The target is a MoaD/ThiS family protein from Archaea.

Target sequence: MESIRITFKNPRRGEPITVEVGRNSKLEEAIRKAGYLPGGVVVLKGSRPVPHVERVEEGEYTLIEVASGG

Starting minibinder: NEEIEEEIERIKAEIKAALKLMRYLIRGAGLSDEEIELGIAISKELIKLLKKLIEVTGVDLKILRGMIEFYENYLEKLEEERKERKKKKKQ

Modelled complex:
């Protein structure tokens, strides 16, 4: 099926990263495509923590790096 | 039934994600203003999720109530810290 575009905003990095994934892809796939290890981040939609196994929704997510010092 | 079990697993997964972030925030000394706002928002969400888990499962475990109390107290401390920072910025 068609792809959707996901934008990750990382407050510590400045530039949002946009990736394209399949409509039914899990968030974990989008996280990896953005260049992050899923185990090192927590992803939010608004203020809601989104489990990595949840299907992605088109739009913007906030990505917080929790594994790196810093 | 499977619909209820799937909802329970979703709630548990959301709690796990929230706790991962909270562990990071609680360990950090000197939280930024943005981290304070994030901690407030996530504490509220975590309390809601824990209460929802109790509601959906019908199981009111002492440990779940203890977690709710812990994060309610943490939320209060974060709100006080935010207020104190606003006070210092007026000086």
């Amino acid at each position: 099926m068609e792809s959707i575009r996901i934008t990750f905003k990382n407050p510590r990095r400045g530039e949002p990263i946009t990736v394209e994934v399949g409509r039914n892809s899990k968030l974990e796939e989008a996280i990896r495509k953005a260049g992050y290890l899923p185990g090192g981040v927590v992803v939010l939609k608004g203020s809601r923590p989104v489990p990595h196994v949840e299907r992605v929704e088109e739009g913007e997510y906030t990505l917080i790096e929790v594994a790196s010092g810093g | 039934n499977e619909e209820i079990e799937e909802e329970i697993e979703r709630i548990k997964a959301e709690i796990k994600a929230a706790l991962k972030l909270m562990r990071y925030l609680i360990r950090g000394a000197g939280l930024s203003d943005e981290e304070i706002e994030l901690g407030i928002a996530i504490s509220k969400e975590l309390i809601k999720l824990l209460k929802k888990l109790i509601e959906v499962t019908g199981v009111d475990l002492k440990i779940l109530r203890g977690m709710i109390e812990f994060y309610e107290n943490y939320l209060e401390k974060l709100e006080e810290e935010r207020k104190e920072r606003k006070k210092k910025k007026k000086q």

All structures and binding changes here come from computer prediction, not experiment.

Does the A13D+L21Q candidate bind the target more tightly than the starting design does?

Prediction: No, far less tightly. In the starting design, A13 and L21 of the binder's first helix rest against target P51 and target V42 and I64, respectively. The candidate has no reliable placement on the target, plausibly because it brings a charge and a polar amide to a nonpolar surface.

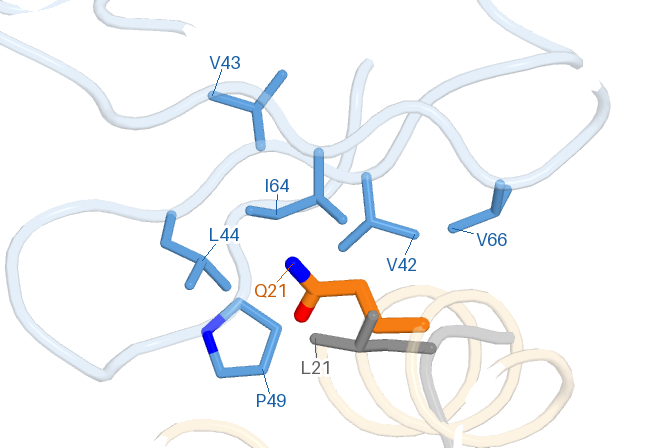
L21Q overlaid on the earlier pose near target V42, L44 and I64, with the old side chain gray, the new one orange and target residues blue. Here and below, any dashes link polar atoms that lie close in one sampled model; some don't hold up in repeat predictions, and the text doesn't count them.

Does A13Q+L21Q undermine what the starting design already does well?

Prediction: Yes, severely. Again the binder finds no settled position. Leaving position 13 uncharged brings no rescue, which casts suspicion on the shared loss of L21's hydrophobic contact, though neither mutation is tested alone.

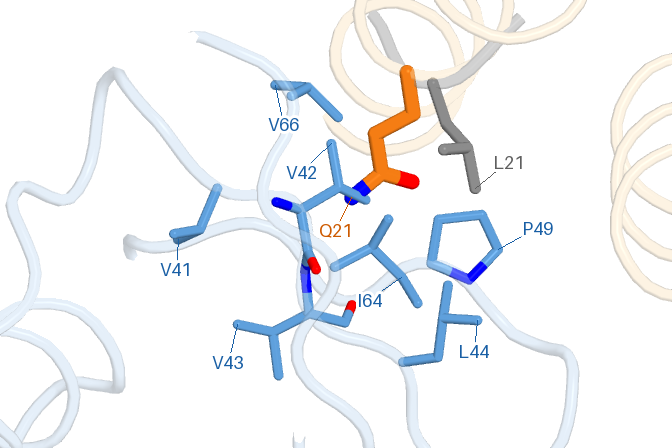
L21Q overlaid on the earlier pose, beside target V42, P49 and I64.

Where does K20R+E72Q stand relative to the starting design in binding the target?

Prediction: Behind it. Binder K20 hydrogen-bonds to the backbone of target P38, G39 and V41 and lies against target V42, while E72, in the third helix, has no lasting contact. Both mutations are conservative, and with the candidate's pose uncertain, the contacts do not explain the decline.

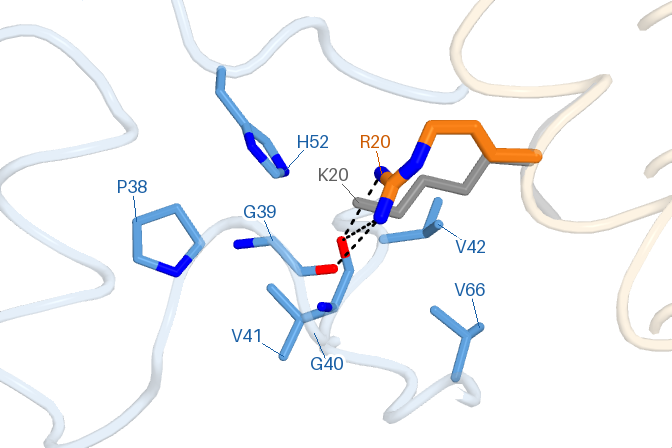
K20R near target P38, G39, V41 and V42.

In the model, does L21R+E45K tighten or loosen the complex?

Prediction: It loosens it greatly, leaving no dependable pose. Arginine puts a charge where binder L21 meets target V42 and I64. E45, in the binder's second helix, only grazes target S47, R48 and P49, but a lysine there could repel R48.

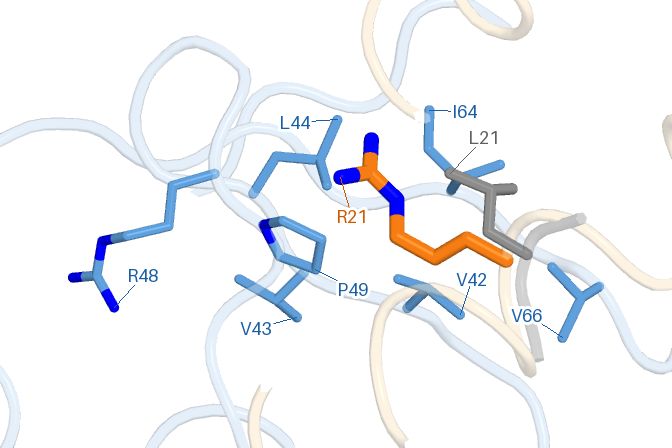
L21R overlaid on the earlier pose, near target V42, L44 and I64.

What is the call on E35S+E45V: keep, cut or indifferent?

Prediction: Cut; binding worsens sharply. Binder E35, in the second helix, forms a salt bridge with target R12 that serine cannot reproduce, and valine removes the acid near target R48. Lost charge pairing may be why the model cannot place this candidate confidently.

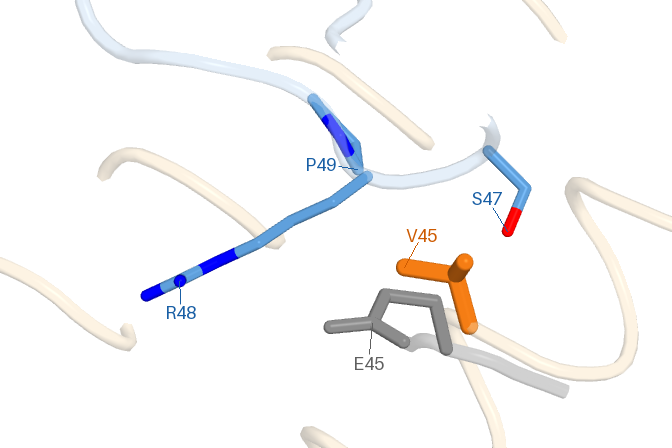
E45V beside target S47, R48 and P49.

Does the A17F+E45R candidate bind more tightly than the starting design?

Prediction: No, less tightly. Binder A17, in the first helix, only brushes target V42 and P49. A rigid aromatic ring may fit that gap poorly, and R45 adds positive charge near target R48. No clear pose emerges to tell these explanations apart.

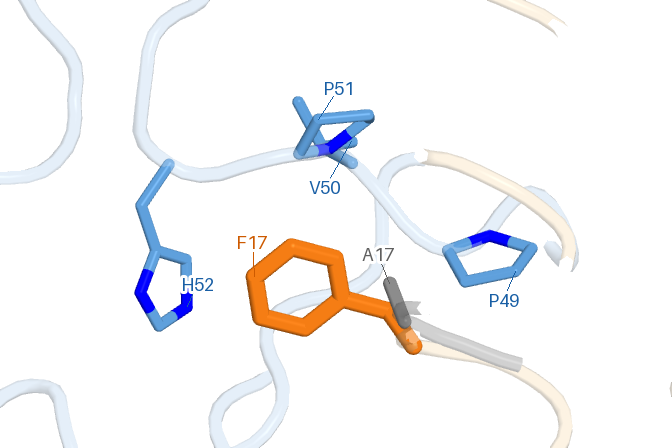
A17F near target P49, V50, P51 and H52.

Does A13I+Y24F undermine the starting design's hold on the target?

Prediction: Yes, heavily, and the binding arrangement becomes uncertain. Binder Y24, in the first helix, lies against target V66 and hydrogen-bonds to target R12 with a hydroxyl that phenylalanine lacks. Isoleucine may also crowd target P51, where the small A13 sits. Either could be responsible.

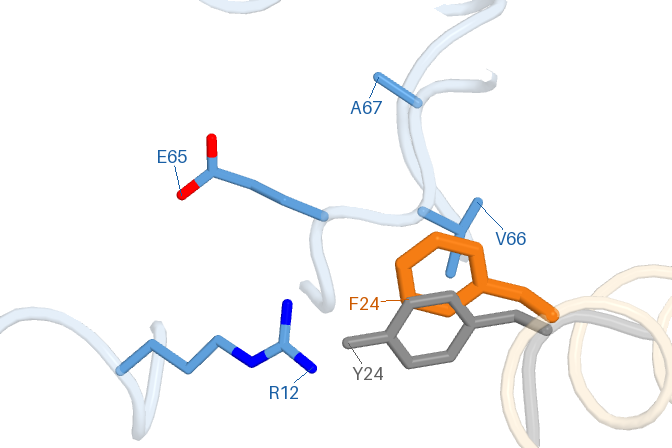
Y24F beside target R12 and V66.

How does K20E+E35R compare with the starting design in binding?

Prediction: Far behind it, with no trustworthy pose. Glutamate cannot donate the hydrogen bonds that binder K20 gives the target backbone, and R35 would face target R12 with a like charge. The two reversals preserve the binder's net charge, so the location of each charge appears to matter.

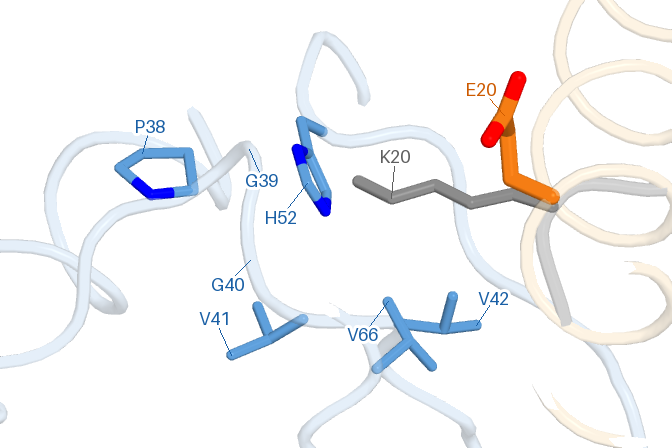
K20E overlaid on the earlier pose, near target P38, G39 and V41.

Does E14M+A17L tighten or loosen the modelled complex?

Prediction: It tightens it greatly. Binder E14 forms a salt bridge with target R48 and touches P51, but also sits close to the like-charged target E54. M14 gives up both charge interactions and packs against R48 and P51. L17 reaches target V42, P49 and P51, covering a surface that alanine hardly meets.

Nearby, binder R10 gains a salt bridge with target E54, although it also approaches R48. Binder A18 loses touch with target P49, and K20 loses its bond to target V41. Fuller hydrophobic packing probably outweighs these costs, though the credit cannot be divided between the mutations. Both carry forward in the new best design so far.

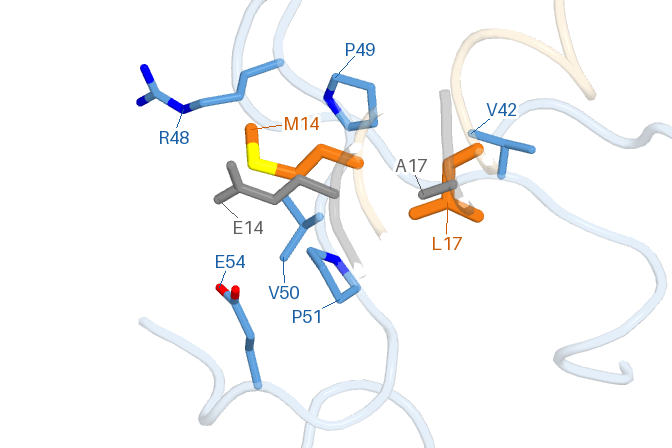
E14M+A17L among target V42, R48, P49, P51 and E54.

Is L17W+E34A one to keep, cut or treat with indifference?

Prediction: Cut; binding falls steeply, and the pose is no longer dependable. Binder E34 makes only glancing contact with target P11, whereas L17 nestles against target V42, P49 and P51. Tryptophan may be too bulky there, consistent with the phenylalanine candidate, although both carry a second mutation.

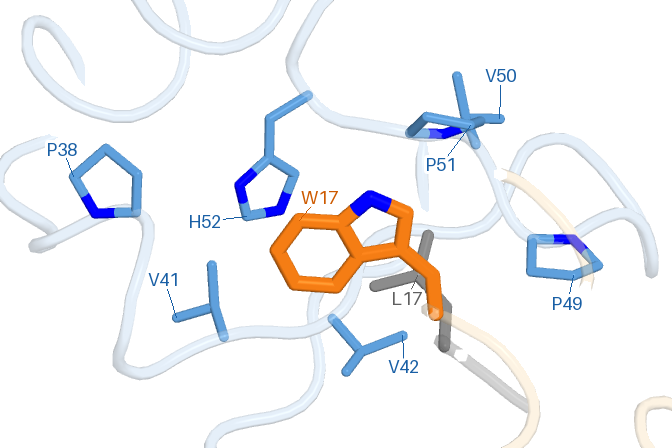
L17W near target V42, P49 and P51.

Does the M14W+K20Y candidate bind more tightly than the best design so far?

Prediction: No, much less tightly. Binder M14 lies against target R48 and P51, while K20 bonds to the target G39 backbone and runs along target V42 and V66. The model cannot seat the candidate with confidence, perhaps because rigid rings cannot follow these surfaces as flexible chains do.

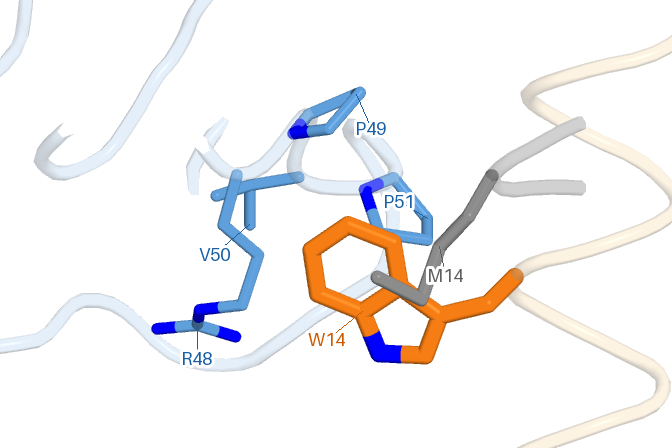
M14W beside target R48, P49 and P51.

Does K20A undermine what the best design so far does well?

Prediction: Yes, it undermines it. Alanine loses the hydrogen bond to target G39 and scarcely reaches target V42 and V66. Binder Y24 picks up contact with target I64, but that does not compensate. This single mutation suggests that position 20 benefits from a long side chain with a hydrogen-bonding tip.

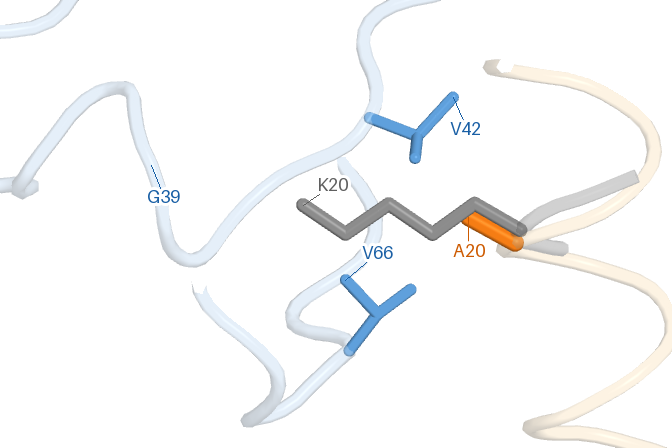
K20A near target G39, V42 and V66.

Where does R10D+E45K stand against the best design so far?

Prediction: Far behind it, without a settled pose. Aspartate replaces binder R10's salt bridge to target E54 with a likely repulsion. Binder E45 now lies against target R48, so lysine could introduce another.

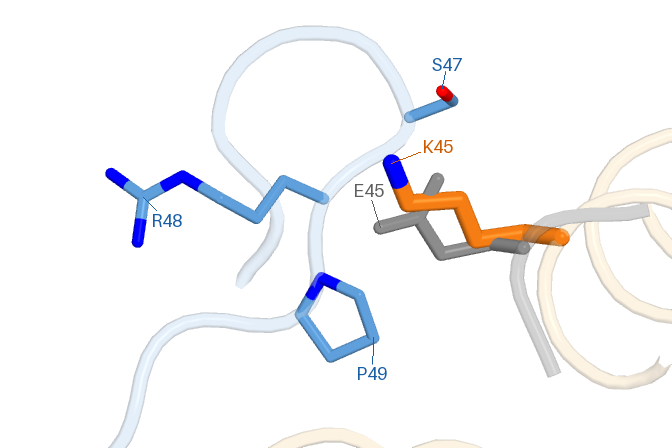
E45K beside target S47, R48 and P49.

In the model, does S32I tighten or loosen the complex?

Prediction: It tightens it. S32, in the loop between the binder's first two helices, has no consistent target contact. Isoleucine packs against target P11 and R12, probably benefiting from the proline ring and the arginine's nonpolar stem.

The binder's G30 backbone gains a hydrogen bond to target R12 as Y24 loses its own, so that tyrosine bond appears replaceable. Binder M14 and Y24 gain contact with target P49 and I64, respectively, while binder I42 leaves target L44. S32I joins the best design so far.

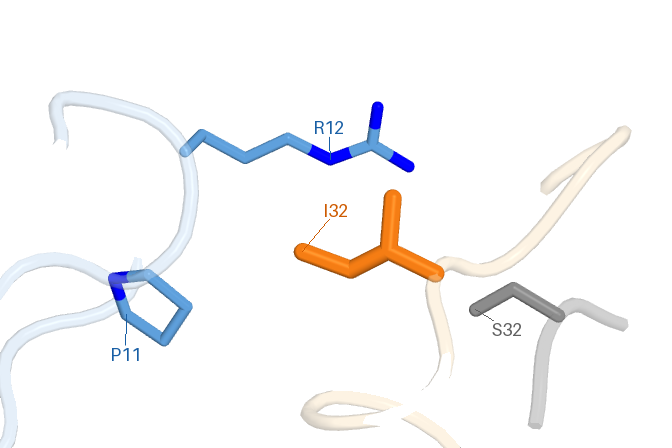
S32I beside target P11 and R12.

What is the call on K20R+I42V: keep, cut or indifferent?

Prediction: Keep; binding improves. Binder R20 retains lysine's bond to target G39 and its packing on target V42 and V66, and adds a hydrogen bond to the target A67 backbone. In the second helix, binder position 42 trades contact with target P49 for L44 on becoming valine. Binder L17 gains packing against target V42, while M14 loses target P49.

Arginine's broad tip may help by bridging separate stretches of backbone. Yet K20R is predicted to fare worse alongside E72Q in the starting design, so any benefit may depend on context or come from I42V. Both mutations carry forward.

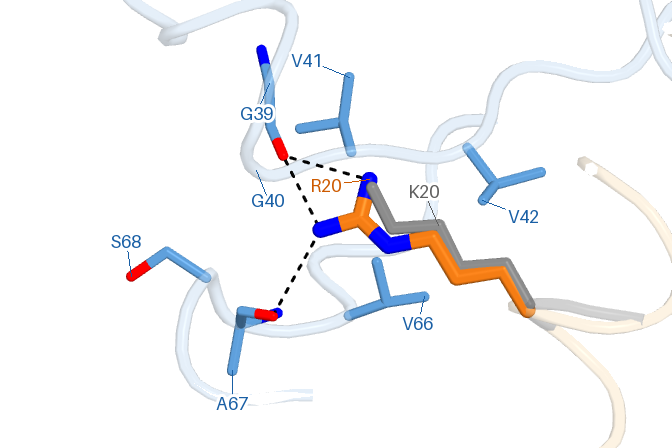
K20R near target G39, V42, V66 and A67.

Does the R20I+E45N candidate bind more tightly than the best design so far?

Prediction: No, less tightly. Binder I20 still lies against target V42 and V66 but cannot hydrogen-bond to G39 or A67. N45 keeps glutamate's contact with target S47 and adds a bond to its backbone. Elsewhere, binder L17 loses target V42, and binder V42 loses target L44. As with K20A, losing the polar tip is a plausible cause, though E45N may contribute.

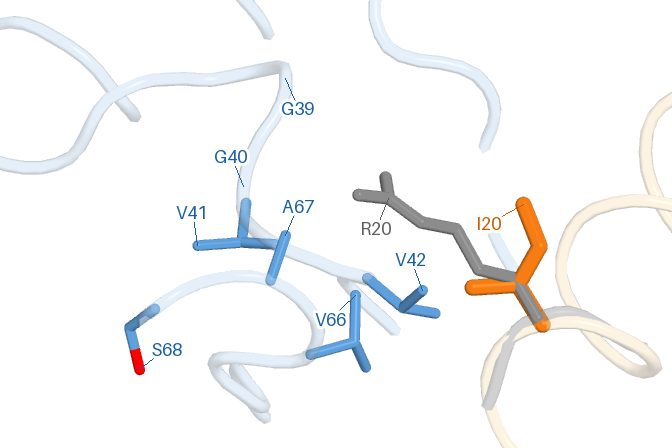
R20I near target G39, V42, V66 and A67.

The best design overall is E14M+A17L+K20R+S32I+I42V, which has a confidently modelled interface and is predicted to bind far better than the starting design.

Final sequence: NEEIEEEIERIKAMIKLALRLMRYLIRGAGLIDEEIELGIAVSKELIKLLKKLIEVTGVDLKILRGMIEFYENYLEKLEEERKERKKKKKQ

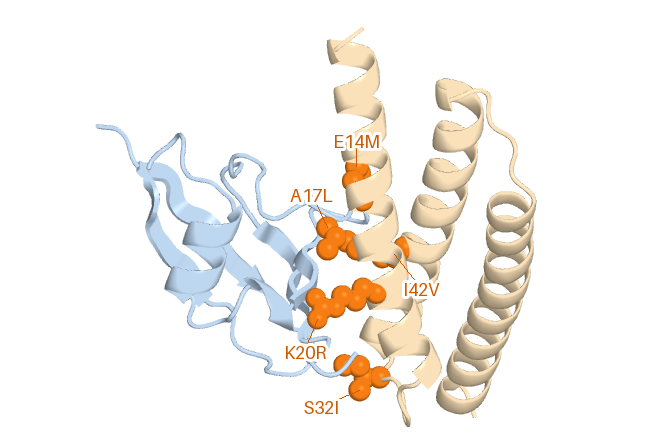
The whole final complex, with the target pale blue, the binder pale orange and side chains that differ from the start as orange spheres.

For this target, the predictions favor nonpolar coverage of its V42, L44, P49, P51, I64 and V66. The binder supplies it with a small A13, a flexible M14, leucines at 17, 21 and 38, the Y24 ring and a valine at 42. Isoleucine at binder position 32 extends the packing to target P11 and R12.

Around this core, they favor lysine or arginine at binder position 20, reaching the target backbone at G39 and, with arginine, A67. Binder R10 pairs with target E54, and binder E35 with target R12.

They disfavor shortening position 20 to alanine. On the less certain evidence of paired mutations, they also argue against polar residues at 13 and 21, aromatic rings at 14, 17 and 20, charge reversals at 10, 20 and 35, and replacing E45, particularly with a positive residue near target R48.